Designing a minibinder for a Spirosoma DUF2442 protein

The starting design is an 80-residue helical minibinder set against a DUF2442 domain-containing protein from an unclassified Spirosoma. Every structure and binding outcome here is computed, not measured.

Target, possibly one domain of the protein: MAALPTFKGVFFQADQVGFELSDGRTILIPLSWSKPLAAATPKQRTSFEITELNVFWDELDEIIGVENLLYGRHLFL

Starting design: SRERELKNVFRILLRKIEGEEVSEEDLEEIRSFLRSQGKEEIYDRLLEFEEFDDMLRYMAQQFGNISIGKNRLKEILEAQ

Modelled complex:
């Protein structure tokens, strides 16, 4: 049971959101994966809080967890 | 499953926050889950939350498998 990597950065490009992780990986997913992010303005998208295991968009009522990001829907959701 | 157990824990905590009485069995279910995840030390703190939003944020900082907004989670928990 290896420790999960942690979030180090979040960025947006084209129709994607990217997540920079502590293990050196960058994971890109389509914005359409999250209806709140897809519908948000650029300002709302960049208003996030990074913690070790999650990124919070409080204004959008959205949370993305690092385990769900890496392993998809096999845990919660 | 871990997902089912986590959902049950959230349901118990939501009921408690909303002022419902929770049984000793419910409290042990929370504690047992936390123990299975190596997080038993957060048990007392987790029971102190009076707002669902604060509890969810705290839990999300402890676990990397919570990807759901507070309103959607409440809907799922209350539908059962």
């Amino acid at each position: 049971m290896a420790a999960l990597p942690t979030f180090k950065g979040v960025f947006f490009q084209a129709d994607q959101v990217g997540f920079e992780l502590s293990d050196g990986r960058t994971i890109l997913i389509p914005l359409s994966w999250s209806k709140p992010l897809a519908a948000a303005t650029p300002k709302q998208r960049t208003s996030f809080e990074i913690t070790e295991l999650n990124v919070f968009w409080d204004e959008l009522d959205e949370i993305i967890g690092v385990e769900n990001l890496l392993y998809g829907r096999h845990l919660f959701l | 499953s871990r997902e089912r157990e986590l959902k049950n824990v959230f349901r118990i905590l939501l009921r408690k926050i909303e002022g419902e009485e929770v049984s000793e069995e419910d409290l042990e279910e929370i504690r047992s889950f936390l123990r299975s995840q190596g997080k038993e030390e957060i048990y007392d703190r987790l029971l102190e939350f009076e707002e669902f939003d604060d509890m969810l944020r705290y839990m999300a900082q402890q676990f990397g498998n919570i990807s759901i907004g507070k309103n959607r989670l409440k809907e799922i928990l209350e539908a059962q």

The binder's fourth helix lies across target F56 and I63, with its R57 forming salt bridges to target E49 and D58. The following loop hydrogen-bonds to target N54 and G65 through N68. Helix 5 meets target D61, while helix 1 reaches target E67, L75 and F76.

Each step makes substitutions in the template, the best binder so far, and is compared with it.

Step 1. What does Q61H/N71K do? Binder Q61 rests against target T51 and F56, and binder N71 hydrogen-bonds to target D61 through side chain and backbone.

Result: The variant ranks worse. H61 keeps only target T51, K71 loses the side-chain hydrogen bond, and binder K70 loses a salt bridge to target D61. New backbone bonds nearby apparently do not compensate.

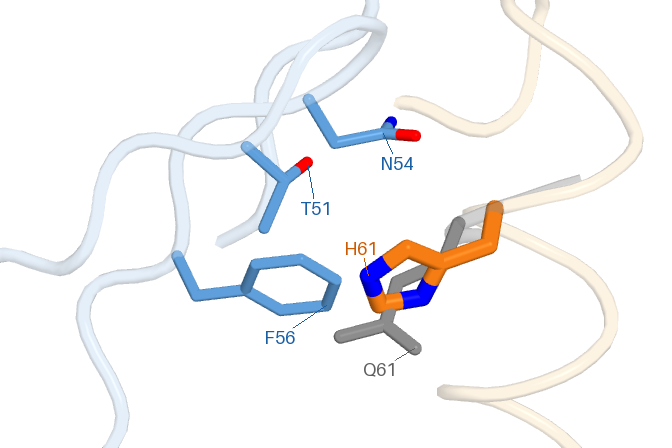
Q61H near target T51, N54 and F56, with the old side chain gray, the new one orange and target residues blue. Only one of the repeated predictions is pictured each time, with dashes for its possible hydrogen bonds; the text goes by what most predictions agree on, which may be fewer bonds.

Step 2. How does E3R/A60M/K70R fare? Binder E3 touches target L75, A60 sits on target F56 and I63, and K70 pairs with target D61.

Result: Predicted binding is reduced. R3 reaches target F76 and L77, and M60 adds a backbone bond to target N54. However, R70 forms no salt bridge and binder R2 loses its own to target E67, which may outweigh those gains.

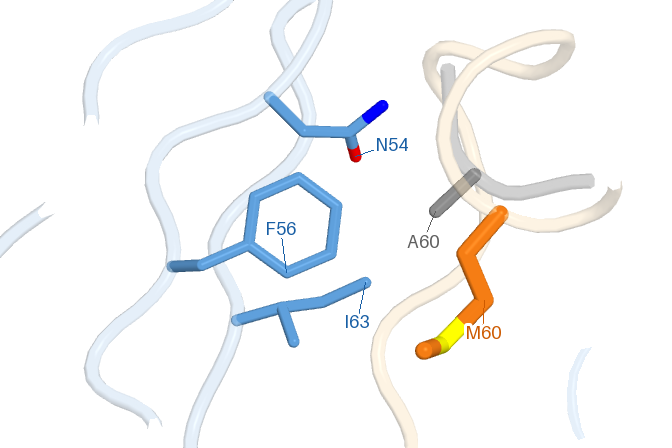
A60M beside target N54, F56 and I63.

Step 3. What follows from K7L/L56I/S67N? Binder K7 grazes target F76, L56 leans on target I63, and S67 hydrogen-bonds to target G65 and N68.

Result: It comes out behind in the prediction. L7 finds target L75, and N67 bonds to target H74 and L75 instead. I56 only brushes target I63 and binder Q61 leaves target T51 and F56, so looser helix 4 packing may be the cost.

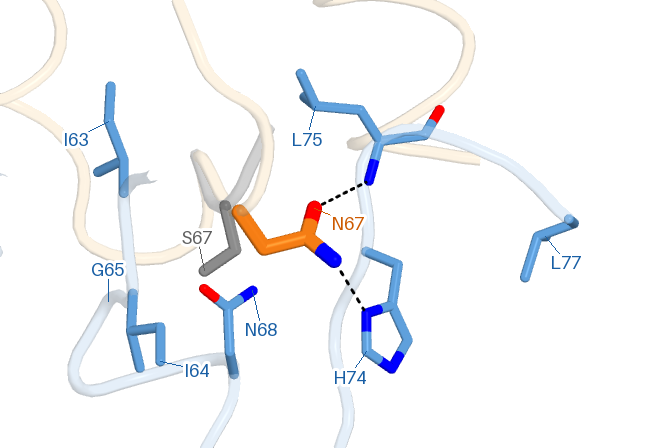
S67N among target G65, N68, H74 and L75.

Step 4. What about E3M/R57Y/S67I/I68V? Binder E3 and I68 touch target L75 and F76, R57 pairs with target E49 and D58, and S67 bonds to target G65 and N68.

Result: It scores far below the template, with no reliable placement on the target. Tyrosine cannot replace arginine's charge, nor isoleucine serine's hydroxyl, but the blame cannot be assigned.

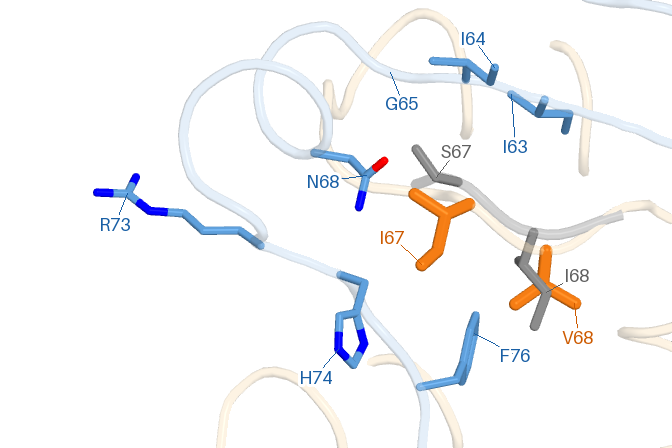
S67I/I68V near target G65, N68 and F76.

Step 5. Where does A60G/F63L/N65F/N71R rank? Binder A60 contacts target F56 and I63, F63 skims target L53 and N54, N65 lies against target E67, and N71 bonds to target D61.

Result: Far worse, and the model cannot settle on a binding mode. One possible contributor is G60, which removes a packing methyl group and tends to weaken a helix.

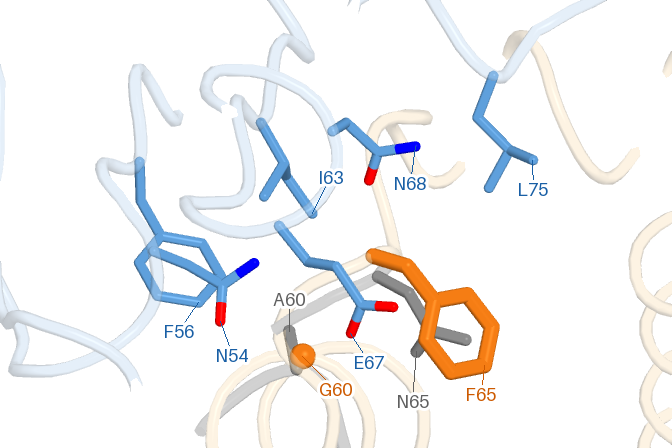
N65F/A60G with target F56, I63 and E67.

Step 6. What happens with N65D/I68L/N71Q? Binder N65 touches target E67, I68 touches target F76, and N71 bonds to target D61.

Result: Predicted binding is sharply reduced, and the binder's position is uncertain. The substitutions look conservative, but D65 could put a repelling negative charge beside target E67.

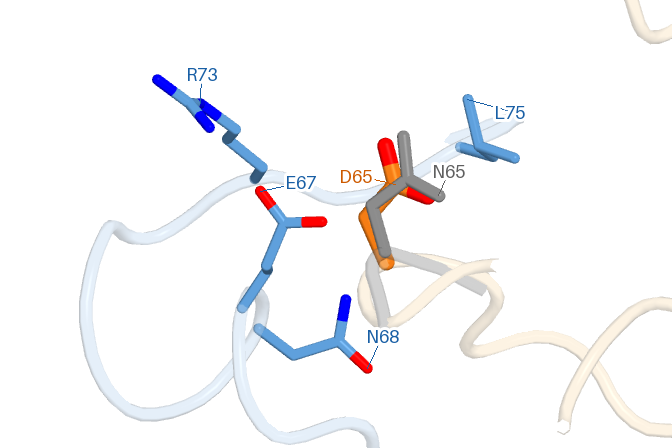
N65D near target E67 and N68.

Step 7. How does L56Y/Q61H/N71K compare? Binder L56 rests on target I63, Q61 on target T51 and F56, and N71 bonds to target D61.

Result: It ranks better and becomes the template. Binder F63 and R72 gain backbone bonds to target N54 and D61, while I66 and S67 lose hydrogen bonds. L56Y is the only difference from step 1, so it earns the credit in this background. Yet Y56 scarcely contacts target I63; its effect may be indirect, through the seating of helix 4.

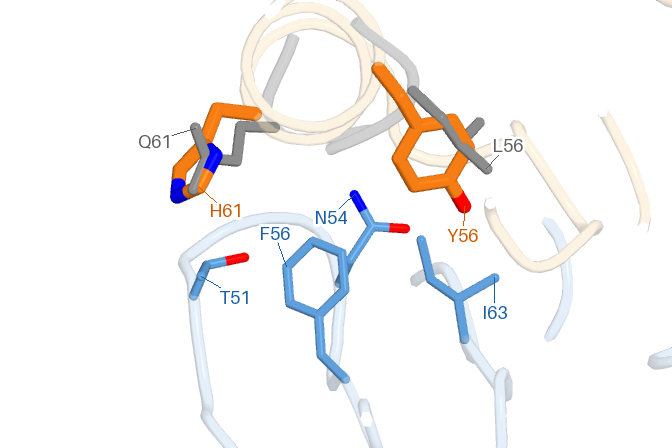
Q61H/L56Y with target T51, F56 and I63.

Step 8. What does N65F/G69S change? Binder N65 lies against target E67, and G69 lightly contacts target D61 and I63.

Result: The pair is predicted to destabilize the complex. F65 keeps target E67 and adds a backbone bond to target N68, and S69 hydrogen-bonds to target D61. These gains do not explain the outcome; the loop may need backbone shapes that glycine and asparagine adopt easily.

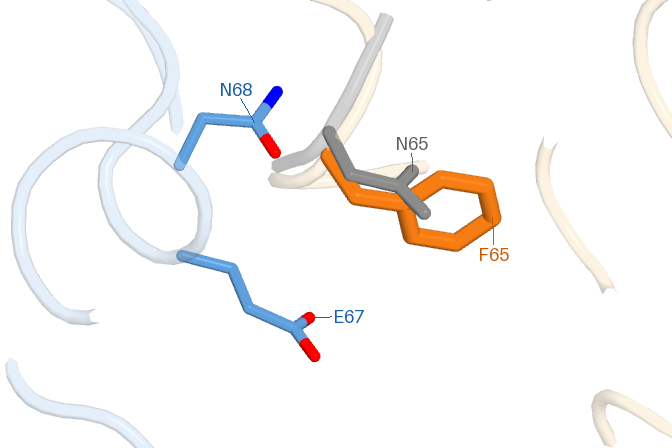
N65F beside target E67 and N68.

Step 9. How does Q62T/F63E/K71F perform? Binder Q62 brushes target L53, F63 makes a backbone bond to target N54, and K71 bonds to and rests against target D61.

Result: It falls far behind in the prediction. All three positions keep their contacts, though binder R2 loses its salt bridge to target E67. Contacts explain little here, but a charge at 63 may suit the hydrophobic target L53 nearby poorly.

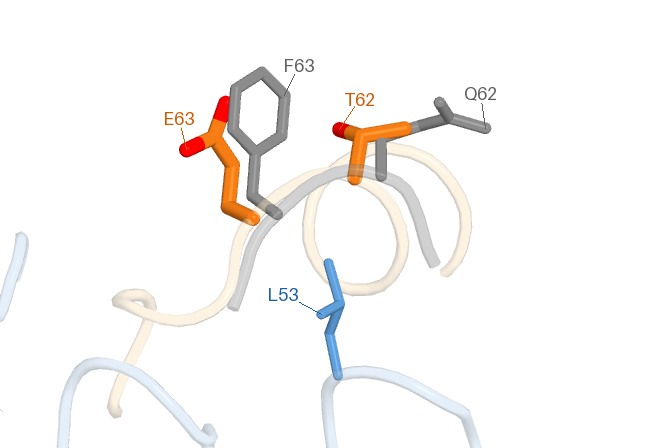
F63E/Q62T near target L53.

Step 10. What is the effect of E3R/S67F? In this template, binder E3 pairs with target R73, and S67 only skims target I63, N68 and H74 through L77.

Result: Predicted binding is essentially unchanged, and the template stays. R3 trades the salt bridge for a hydrogen bond to the target H74 backbone, F67 makes little contact, and binder I66 regains a backbone bond to target N68. Gains and losses may cancel.

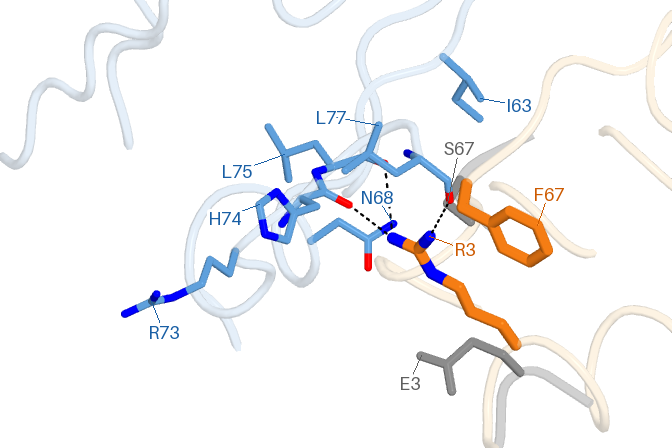
S67F/E3R with target N68, R73 and H74.

Step 11. What comes of R2M/G69D? Binder R2 pairs with target E67, close to the like-charged target R73, and G69 grazes target D61 and I63.

Result: The variant ranks far worse and has no dependable docked position. M2 cannot form the salt bridge, and D69 would bring a negative charge near target D61. Either could be responsible.

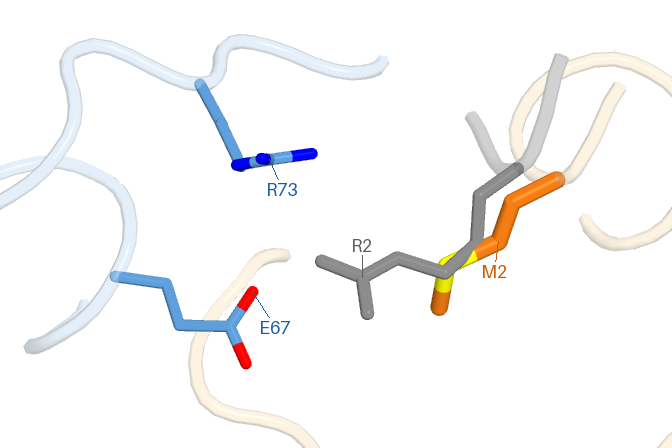
R2M near target E67 and R73.

Step 12. How does R2F/Q62Y/G64Y/K70M turn out? Binder R2 pairs with target E67, Q62 brushes target L53, G64 bonds backbone to backbone with target V66 and E67, and K70's backbone bonds to target D61.

Result: It scores below the template. F2 meets target L75, Y64 meets target L4 and L53, Y62 finds no lasting partner, and M70 keeps its bond. The added hydrophobic contact seems a poor exchange for the salt bridge and G64's backbone pairing.

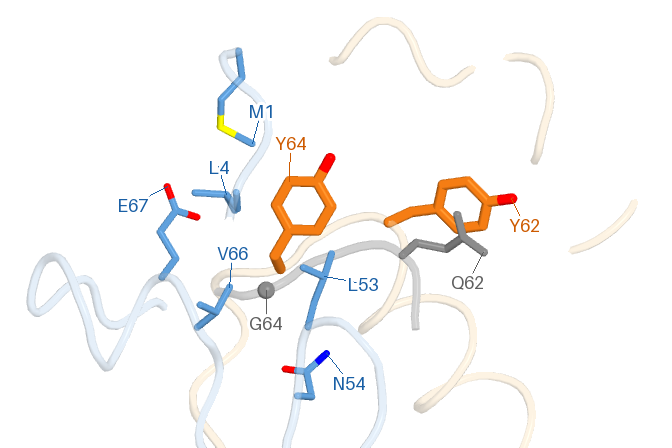
G64Y/Q62Y with target L4, L53, V66 and E67.

Step 13. What does G64I/N65H/G69K do? Binder G64 bonds to the backbone of target V66 and E67, N65 touches target E67, and G69 lies near target D61 and I63.

Result: It is predicted to destabilize the complex greatly. The binder shifts: I64 and H65 contact target L53, H65 bonds to target E67, and K69 pairs with target E62. G64's backbone pairing and R2's salt bridge disappear, suggesting that the bulkier loop no longer fits its original place.

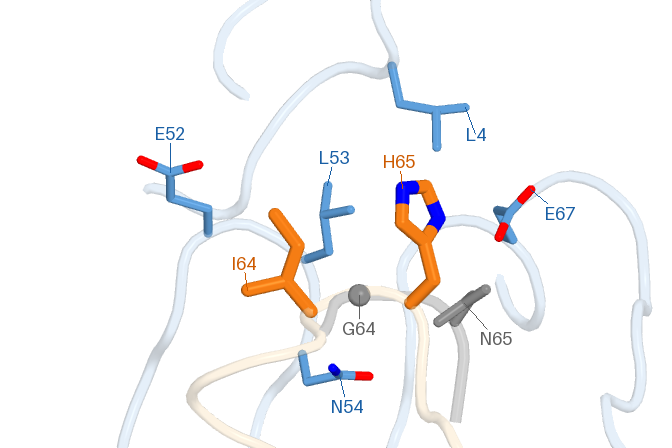
G64I/N65H near target L53, N54 and E67, with the two designs superimposed.

Step 14. Where does E3Q/L6M/H61E/K71I land? Binder E3 pairs with target R73, L6 has no persistent contact, H61 touches target T51, and K71 bonds to and rests against target D61.

Result: It comes out ahead in the prediction and is the new template. Q3 bonds to the target H74 backbone, Q3 and M6 contact target L75, and binder K7, I68 and L73 settle against target F76. I71 retains the contacts with target D61, while E61 just grazes target L53. Better coverage of the target's hydrophobic tail may explain the gain, though no substitution is isolated.

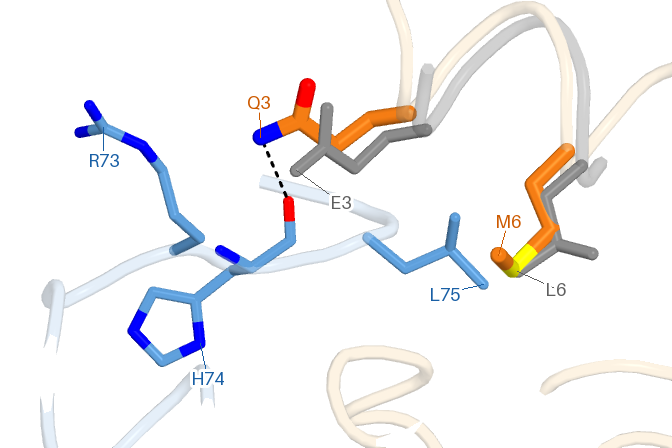
E3Q/L6M with target R73, H74 and L75.

Step 15. What about K7V/Y56R/N65H? Binder K7 rests on target F76, Y56 skims target F56 and I63, and N65 touches target E67.

Result: Predicted binding drops steeply, and no trustworthy arrangement emerges. Losing the tyrosine that helped in step 7 could matter, as could altering the loop.

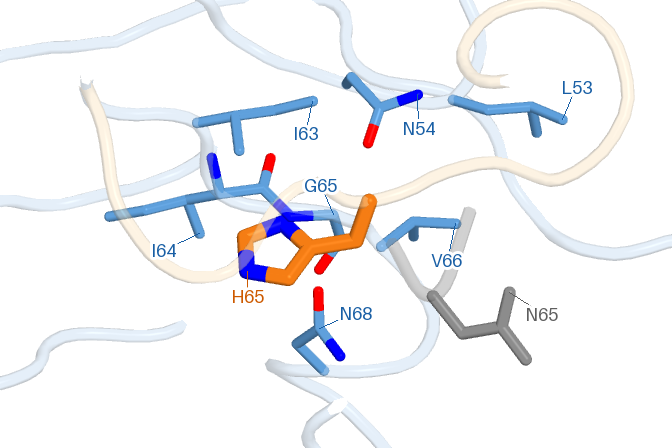
N65H near target N54, V66 and N68, with the two designs superimposed.

Step 16. How does F63M/K70P fare? The backbones of binder F63 and K70 hydrogen-bond to target N54 and D61, respectively.

Result: Predicted binding is improved, and this becomes the template. M63 keeps its bond, while P70 only brushes target D61. Binder E61 now contacts target F56, despite nearing the like-charged target E49, and I66 contacts target I63; helix 1 loses some packing on the tail. Proline may steady the start of helix 5, or methionine may fit more easily, but the two are not separated.

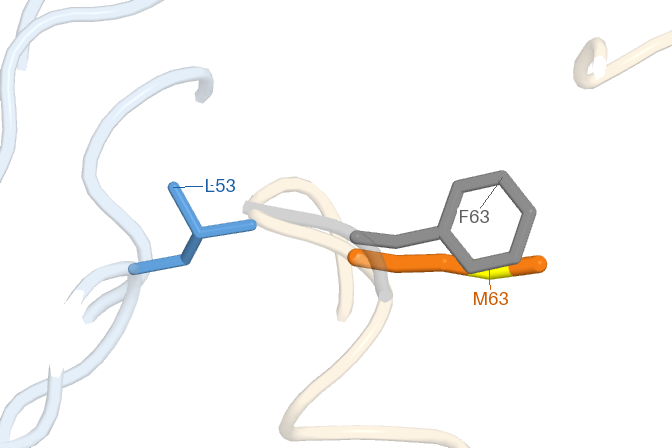
F63M beside target L53.

Step 17. What follows from R57A/I66V/I68V? Binder R57 pairs with target E49 and D58 and lies on target F56, I66 touches target I63 and bonds to target N68, and I68 grazes target I63.

Result: It scores far below the template. A57 loses all steady contact, and binder A60 and E61 come off target F56. Both valines stay near target I63, though V66 loses the backbone bond. Removing the arginine is the likeliest cause, since it supplies both charge and packing.

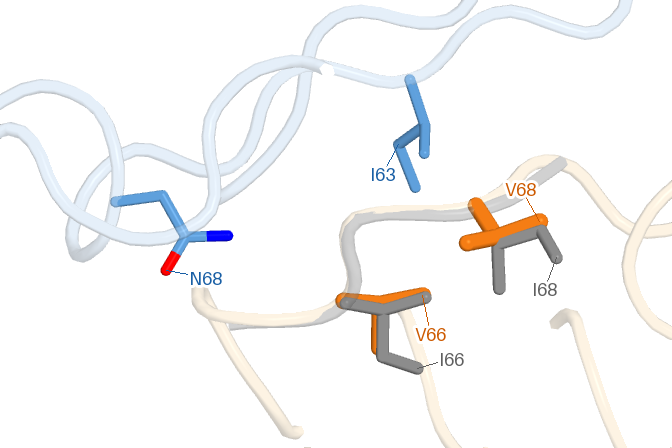
I66V/I68V with target I63 and N68.

Step 18. What does Y56H/G69I do? Binder Y56 lightly contacts target I63, and G69 lightly contacts target D61 and I63.

Result: The variant ranks far worse, and its placement is unresolved. A branched side chain at 69 may strain the loop, and histidine may not stand in for tyrosine.

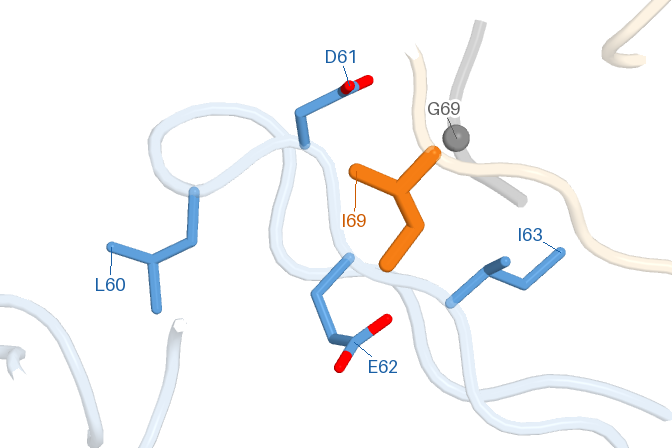
G69I near target D61, E62 and I63, with the two designs superimposed.

The best design is that of step 16, carrying E3Q/L6M/L56Y/Q61E/F63M/K70P/N71I relative to the start. It ranks far better than the starting design, and its interface is predicted with confidence.

Final design: SRQREMKNVFRILLRKIEGEEVSEEDLEEIRSFLRSQGKEEIYDRLLEFEEFDDMYRYMAEQMGNISIGPIRLKEILEAQ

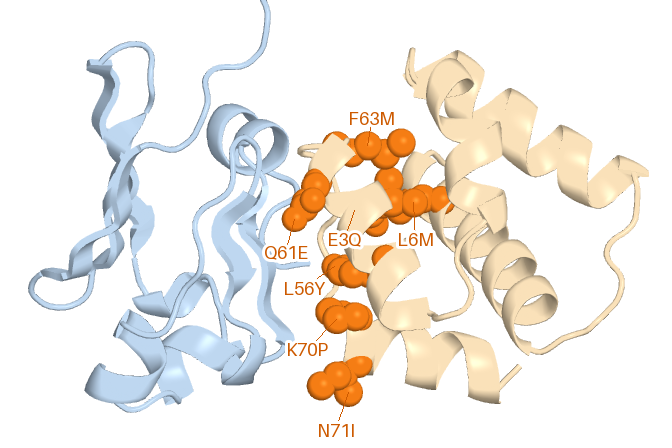
The final complex, with the target pale blue, the binder pale orange and side chains that differ from the start as orange spheres.

What does this target want? The predictions favor arginine at binder position 57 to pair with target E49 and D58 and cover target F56, with a small alanine at 60 alongside. They also favor arginine at 2, facing target E67. Tyrosine at 56 helps despite little direct contact.

Much of the remaining interface is backbone hydrogen bonding: binder 60 and 63 to target N54, 64 through 66 to target E67 and N68, and 71 and 72 to target D61. The favored loop has methionine at 63, glycine at 64 and 69, asparagine at 65, and isoleucine at 66 against target I63. Proline at 70 and isoleucine at 71 follow it, although several side chains at 71 preserve the backbone bond.

The predictions argue against removing either key arginine, replacing the loop's glycines or N65, and probably against adding acidic loop residues near target D61 or E67. These substitutions always came with others, so their individual costs remain uncertain. Extra side-chain contacts are not favored when they displace the loop's backbone pairing.